Biochemist: Which surface of the target, a Caudoviricetes hydrolase, does this nanobody cover?

The target is: MSRRYYLAGPMSGHPGHNYPAFAEAADRLRNRGLIVVSPHELHGGDTSQPWTYYLRRDLRALLDCDWLVMLTGWESSTGATLEHRVATQLGMPCIEYADLLATLRGDNREPALRALLDARARVKAVRR

The starting nanobody is: QVQLVETGGGLVQPGGSLRLSCTASGFTFDGYYMNWVRQAPGKGLEWLSGISKSGGYTSYADSVKGRFTISRDNAKNTLYLQMNSLQPDDTAVYFCARNRLPIFTPNVDYLAYWGQGTQVTVSS

A model of the two together, with the target as the first chain:
């Protein structure tokens, strides 16, 4: 089973709910062969519900992922920092988008990080 | 080549305060989450606090939440721990530690680089 990467970042405090930043990150990671789950795609453009409605749906999606990927500005976002706290309590690795992308491009010379990315996918497949 | 050097430990009375510093070299300091860990006499390692690369996100063990404050100055490659309301049970060697990878987890098993430690003793 391929590893699933959940995108966390600010939405409500940005024009257009920061959808372009999420879309760009998702596109770049998918072009590198990653399976990406992004809240901007889960919402389908609907803004008619309370914030807790979207949070519940987003958290359900996060629980099915293997990595949390943190977009620029995540530290100042209530939703993203909550998701980060949940992920860390679950033992889910949390990596910033820039670090993940640099590793995938070969610009980050941390072979242990590359090995961890590969190993977690293999562990998931074996447990099936 | 990764070096972490803690300073600021010492003897303090109950209720007192200390500020620990950790100077980092041999790696890109602002590229890693940083942590404080302690080991009380005859006890195992206890993770205390972690801080994100920018310092904008912090996390604390329940045992120190509200009393200890982690911070960092990336321009000085220095990590800090402000310890207030110290009690005898806080007596320990305090370590600065870096995660092995540029990922965050509050688990000592993922901390690969450690300083030599600084002794904090809280007694009358």
């Amino acid at each position: 089973m391929s590893r699933r990467y959940y995108l966390a970042g600010p939405m409500s405090g940005h024009p257009g709910h920061n959808y372009p930043a999420f879309a760009e990150a998702a596109d770049r990671l998918r072009n590198r062969g990653l399976i990406v789950v992004s809240p901007h795609e889960l919402h389908g453009g609907d803004t008619s519900q309370p914030w807790t409605y979207y949070l519940r749906r987003d958290l359900r999606a996060l629980l099915d992922c293997d990595w949390l990927v943190m977009l620029t500005g995540w530290e100042s976002s209530t939703g993203a920092t909550l998701e980060h706290r949940v992920a860390t309590q679950l033992g889910m690795p949390c990596i910033e988008y820039a670090d993940l992308l640099a590793t995938l491009r070969g610009d980050n010379r941390e072979p242990a990080l590359r090995a961890l990315l590969d190993a977690r996918a293999r562990v998931k497949a074996v447990r099936r | 080549q990764v070096q972490l050097v803690e300073t600021g430990g010492g003897l303090v009375q109950p209720g007192g305060s200390l500020r620990l510093s950790c100077t980092a070299s041999g790696f890109t300091f602002d590229g890693y989450y940083m942590n404080w860990v302690r080991q009380a006499p005859g006890k195992g390692l206890e993770w205390l606090s972690g801080i994100s690369k920018s310092g904008g996100y912090t996390s604390y063990a329940d045992s120190v939440k509200g009393r200890f404050t982690i911070s960092r100055d990336n321009a000085k490659n220095t990590l800090y721990l402000q310890m207030n309301s110290l009690q005898p049970d806080d007596t320990a060697v305090y370590f600065c530690a870096r995660n092995r990878l540029p990922i965050f987890t509050p688990n000592v098993d993922y901390l690969a680089y450690w300083g030599q430690g600084t002794q904090v003793t809280v007694s009358s």

Structural biologist: The modelled site spans several helices and neighboring strands, with both hydrophobic and charged side chains. Every structure and binding outcome here is an in silico prediction, not a measurement. Numbering is sequential along each chain, without an antibody scheme. Each variant is built on, and compared with, the best design so far, called the reference.

Biochemist: What does Y110E in the binder's CDR3 do?

Structural biologist: The starting design has no reliable pose, so its tyrosine's contacts are unknown. Computed binding goes up, and this becomes the reference. The glutamate makes no lasting target contact, leaving the gain unexplained.

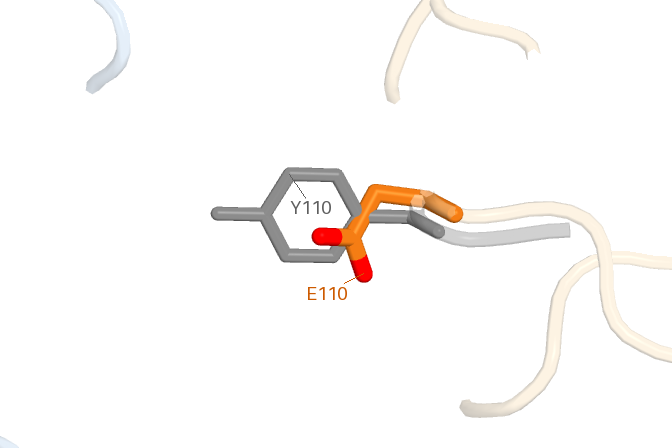
Binder mutation Y110E, with the old side chain gray and the new orange; target residues, blue in close-ups, are too distant to appear. In every panel, a dashed line is a polar contact in that particular model; the description keeps to bonds found in a majority of the models.

Biochemist: And Y33F, Y57F and F104W, one in each CDR?

Structural biologist: Y33 grazes target M70, W74 and E96; Y57 rests against W74, E75, T81 and H84; F104 meets H84 and T88 and hydrogen-bonds to C94, backbone to backbone. The set is computed to be favorable and is kept. F57 adds target R85, W104 adds a hydrogen bond to T88, and F33 leaves W74. The indole's donor may help, but no mutation is isolated.

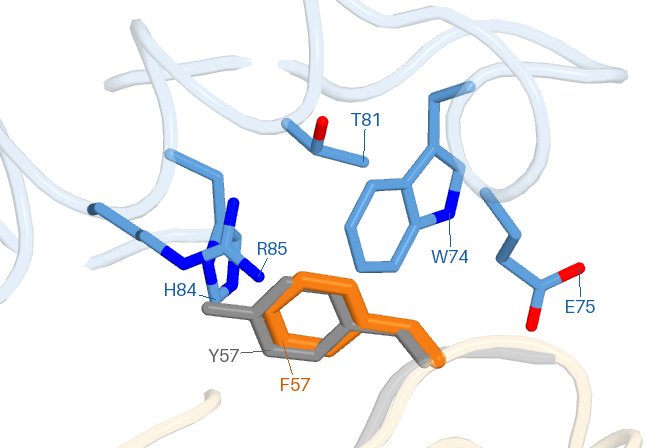
Y57F with target W74, E75, T81, H84 and R85.

Biochemist: What about L101G, W104G and N107G in CDR3?

Structural biologist: L101 lies against target A112 and L113, W104 holds H84, T88 and C94, and N107 has no steady partner. Computed binding goes down sharply. No reliable pose remains, probably because glycines strip away packing surface and loosen the loop.

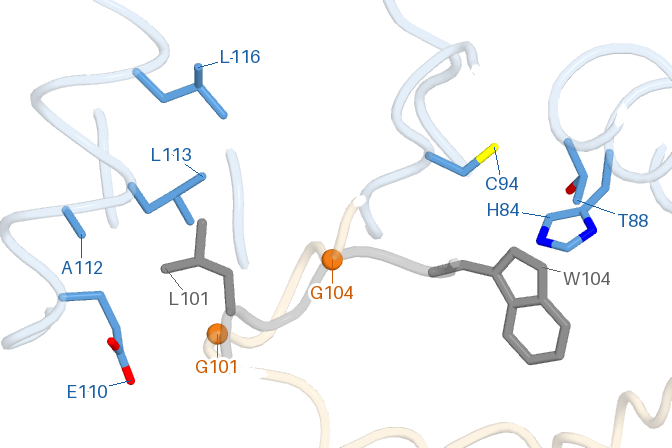
W104G and L101G overlaid on the reference pose, near target H84, T88, A112 and L113.

Biochemist: How does T58D with W104M fare?

Structural biologist: T58 in CDR2 brushes target R85, while W104 sits against H84 and T88. The pair is computed to be strongly unfavorable, with no dependable pose. Methionine may poorly replace a flat ring, though the aspartate could also contribute.

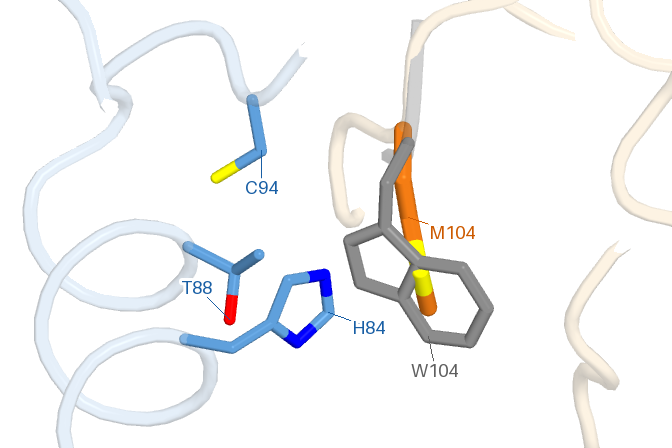
W104M with target H84, T88 and C94.

Biochemist: And G56R, I103W and W104Y?

Structural biologist: G56 in CDR2 skims target E75, I103 nestles against W67, P93 and L113, and W104 covers H84 and T88. Computed binding goes far down, and placement becomes uncertain. Tryptophan might overfill the isoleucine's hydrophobic patch, but the three effects are inseparable.

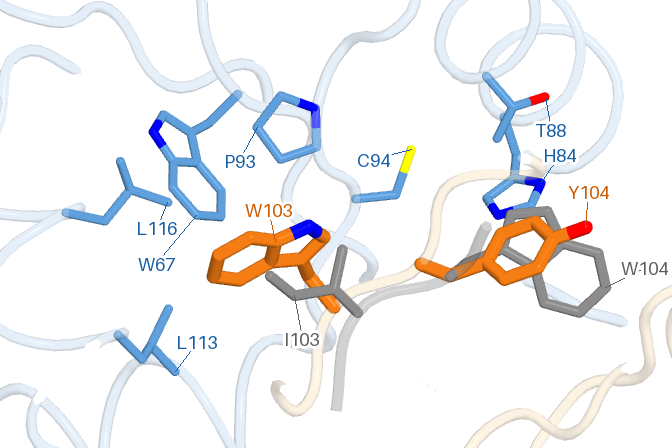
I103W and W104Y near target W67, H84, T88, P93 and L113.

Biochemist: What about G56K alone?

Structural biologist: The glycine only just reaches target E75. Computed binding goes down. Lysine lies along E75 and binder F33 gains W74, but I103 loses target W67 and W104 its hydrogen bond to T88. Accommodating a side chain here may shift CDR3.

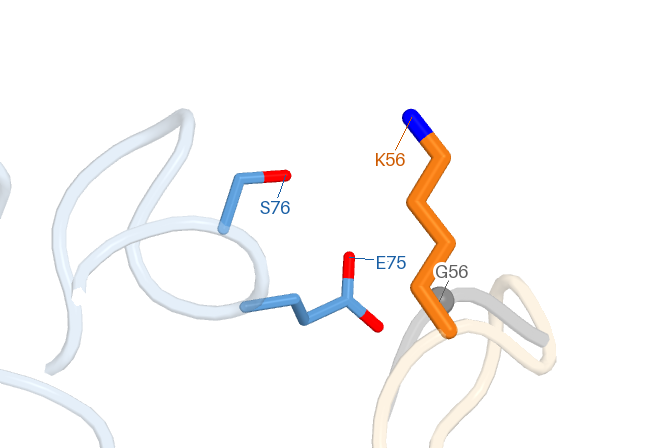
G56K with target E75 and S76.

Biochemist: And S54R, also in CDR2?

Structural biologist: S54 hydrogen-bonds to target E75. The mutation is computed to be highly unfavorable, leaving no trustworthy pose. Despite its complementary charge, arginine is probably too long to replace that close hydroxyl contact.

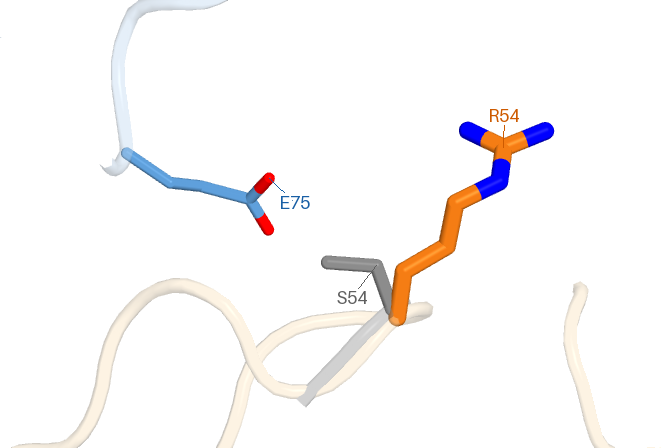
S54R overlaid on the reference pose, beside target E75.

Biochemist: What happens with G56D and R100N?

Structural biologist: G56 lightly contacts target E75, as R100 in CDR3 does A112. Computed binding goes down steeply, without a settled pose. Aspartate may repel E75, and losing arginine further reduces positive charge near an acidic surface; neither is tested alone.

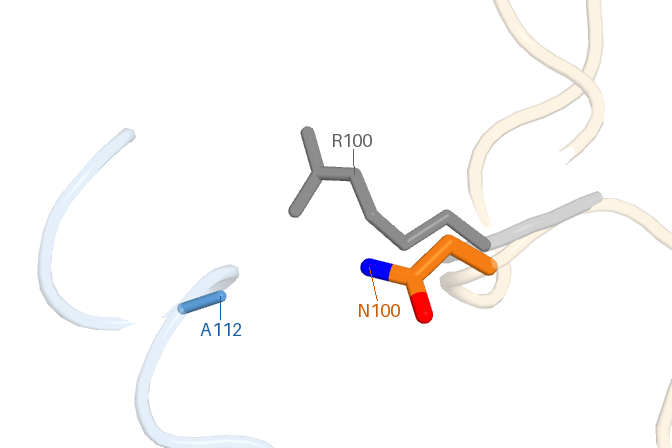
R100N overlaid on the reference pose, beside target A112.

Biochemist: And S52G?

Structural biologist: S52 in CDR2 presses against target E75 and hydrogen-bonds to it. The change is computed to be very unfavorable. The pose becomes unreliable, suggesting that the hydroxyl, or serine's more restrained backbone, helps seat the loop.

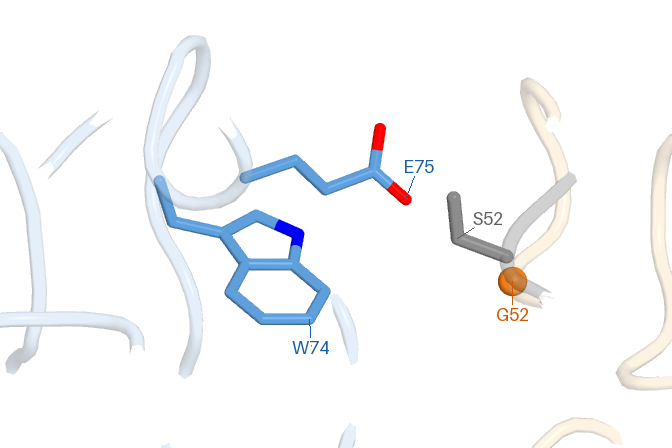
S52G with target W74 and E75.

Biochemist: What does K53H do next door?

Structural biologist: K53 forms salt bridges with target E96 and D99. Computed binding goes down heavily, and no clear pose emerges. Histidine, shorter and mostly neutral, probably cannot bridge those carboxylates.

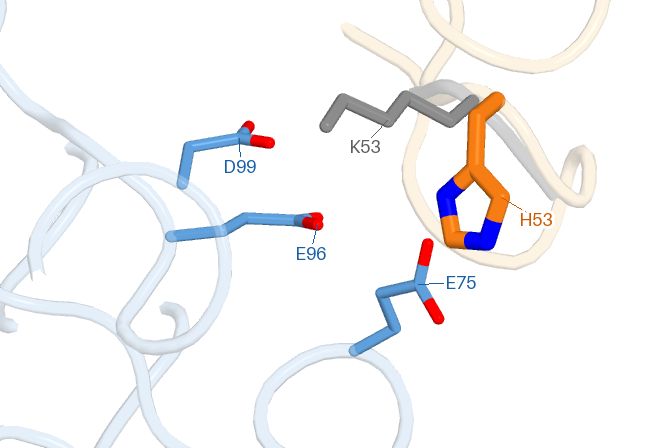
K53H overlaid on the reference pose, with target E75, E96 and D99.

Biochemist: How about T58K?

Structural biologist: T58 makes glancing contact with target R85. Lysine is computed to be unfavorable. It finds no steady partner, and binder F57 loses its packing against R85, perhaps because the two positive charges repel.

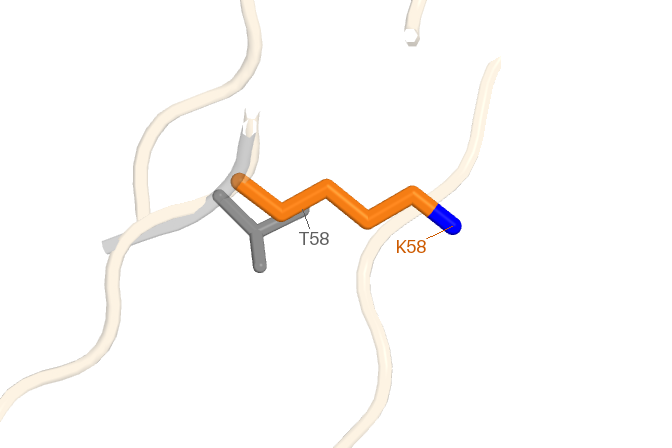
T58K, with no target residue close enough to draw.

Biochemist: And Y32T with L101I?

Structural biologist: Y32 in CDR1 hydrogen-bonds to the target's E110, and L101 contacts A112 and L113. Computed binding goes up, making this the reference. I101 keeps both partners, while T32 has none. Binder F33 now packs against target E96, and P102 against target E110, although W104 loses its hydrogen bond to T88. Better packing may outweigh the lost bonds, but neither mutation can take sole credit.

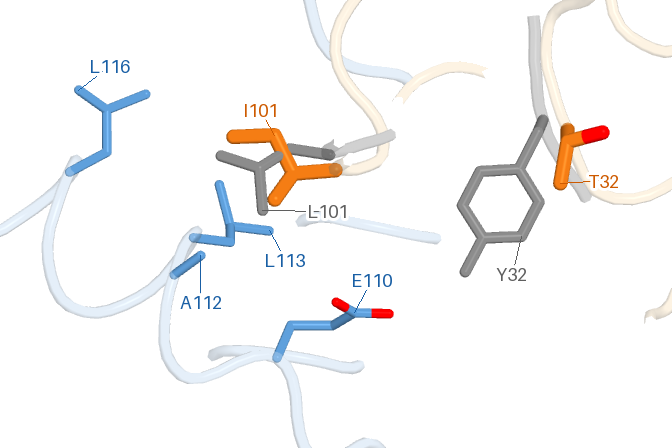
L101I and Y32T with target E110, A112, L113 and L116.

Biochemist: What does W104F do on this background?

Structural biologist: W104 still lies against target H84 and T88, its backbone bonded to C94. Restoring phenylalanine is computed to be strongly unfavorable, and the pose is no longer dependable. Since the T88 hydrogen bond is already absent, the indole's larger surface is likely what matters.

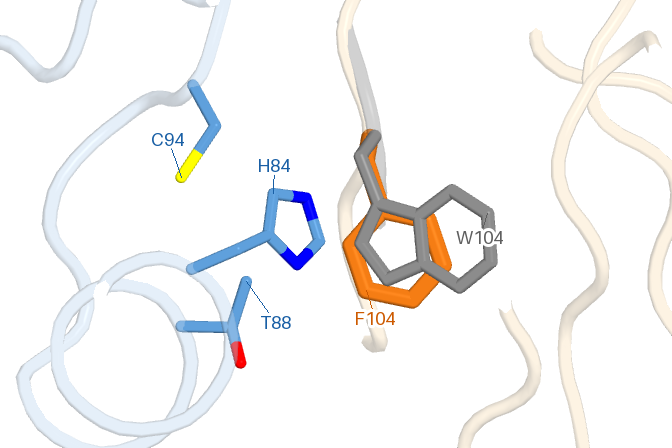
W104F with target H84, T88 and C94.

Biochemist: And S59Y in CDR2?

Structural biologist: S59 just brushes target R85. Computed binding goes down sharply, with no convincing placement. A bulky ring may crowd that helix, though such a light contact explains little.

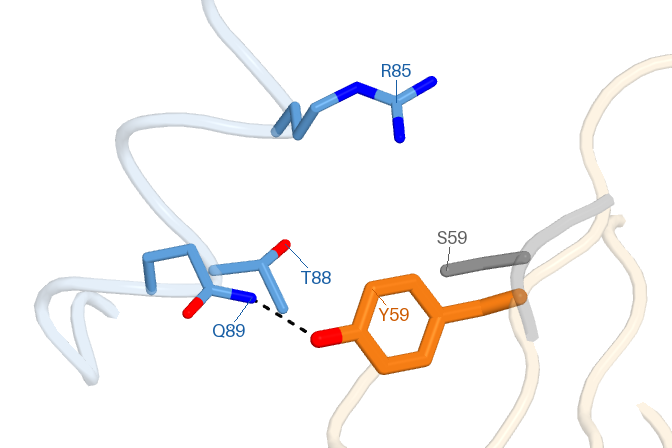
S59Y with target R85, T88 and Q89.

Biochemist: What about K53H with I103H?

Structural biologist: K53 pairs with target E96 and D99, and I103 now contacts W67 and I95. The combination is computed to be very unfavorable, leaving the pose unresolved. K53H may suffice, given its earlier result; a polar histidine could also suit the hydrophobic patch poorly.

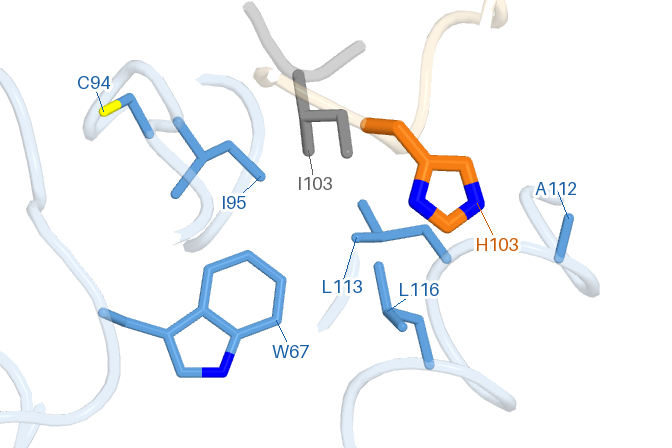
I103H overlaid on the reference pose, near target W67, I95 and L113.

Biochemist: And S52E, K53H and W104Y?

Structural biologist: S52 bonds to target E75, K53 to E96 and D99, and W104 rests on H84 and T88. Computed binding goes far down, with no reliable pose. Glutamate probably repels E75, while the other mutations disturb positions already seen to be sensitive.

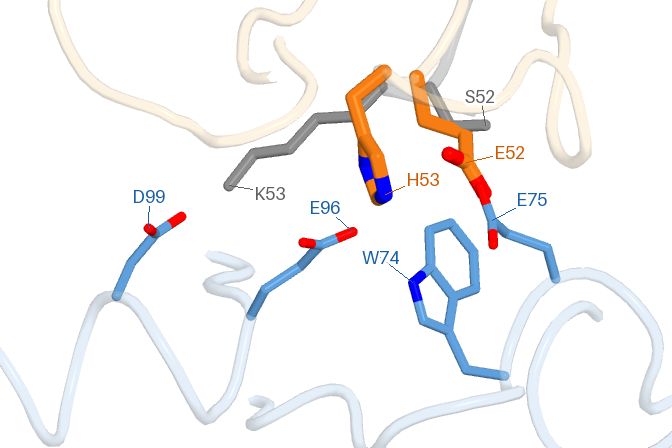
K53H and S52E overlaid on the reference pose, with target W74, E75, E96 and D99.

Biochemist: How does P102A with W104F fare?

Structural biologist: P102 in CDR3 touches target D99, E110 and L113; W104 meets H84, T88 and C94. The pair is computed to be highly unfavorable, and placement is uncertain. W104F does that alone, so the proline's contribution stays unknown.

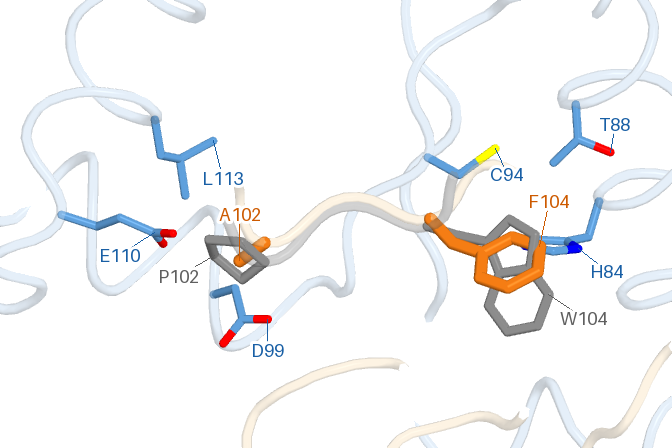
P102A and W104F near target H84, T88, D99, E110 and L113.

Biochemist: And P106L in CDR3?

Structural biologist: P106 sits against target T88. Computed binding goes up, and the mutation is kept. Leucine retains T88, binder T58 gains a backbone hydrogen bond to target R85, and I103 trades I95 for P93 and L113, while P102 loses target E110. Releasing proline's constraint may let the loops settle better.

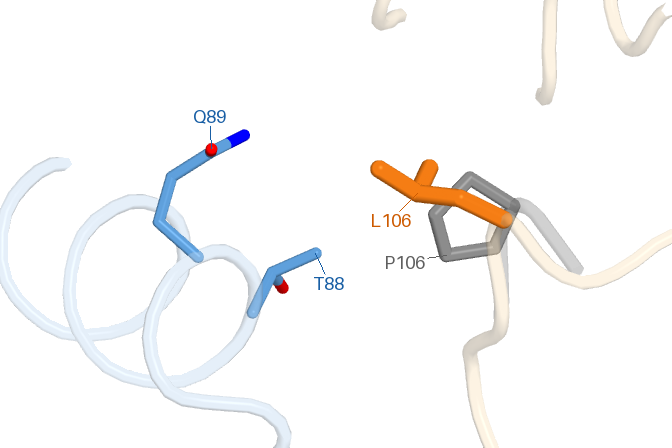
P106L with target T88 and Q89.

Biochemist: Which design is best overall?

Structural biologist: That one, carrying Y32T, Y33F, Y57F, L101I, F104W, P106L and Y110E. Its computed binding is far above the start's, and its interface is confidently predicted.

Its sequence is: QVQLVETGGGLVQPGGSLRLSCTASGFTFDGTFMNWVRQAPGKGLEWLSGISKSGGFTSYADSVKGRFTISRDNAKNTLYLQMNSLQPDDTAVYFCARNRIPIWTLNVDELAYWGQGTQVTVSS

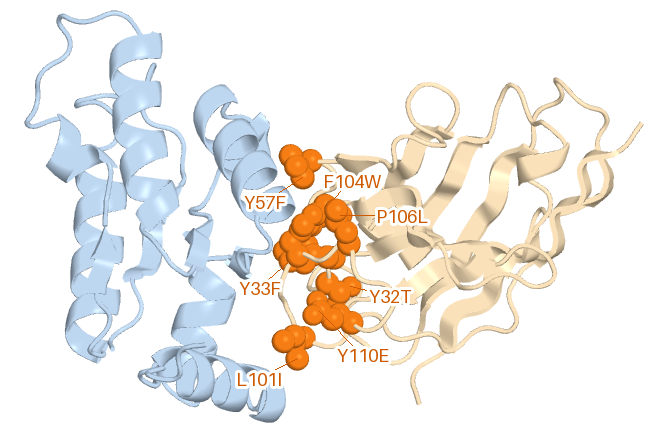
The final complex, target pale blue and binder pale orange, with side chains that differ from the start as orange spheres.

Biochemist: So what does this target want from a binder?

Structural biologist: In CDR2, the predictions favor small hydroxyl side chains at 52 and 54 beside target E75, and lysine at 53 bridging E96 and D99. An aromatic ring at 57 covers target W74, E75, T81, H84 and R85, while F33 in CDR1 meets E96.

In CDR3, they favor a hydrophobic stretch: I101, P102 and I103 across target A112, L113, W67 and P93, leucine at 106 on T88, and especially tryptophan at 104 against H84 and T88, with its backbone bonded to C94.

They argue against smaller residues at binder position 104, histidine at 53, glycine at 52, bulk at 54 or 59, and charges at 56 or 58. A nearby opposite charge appears insufficient unless the side chain also fits.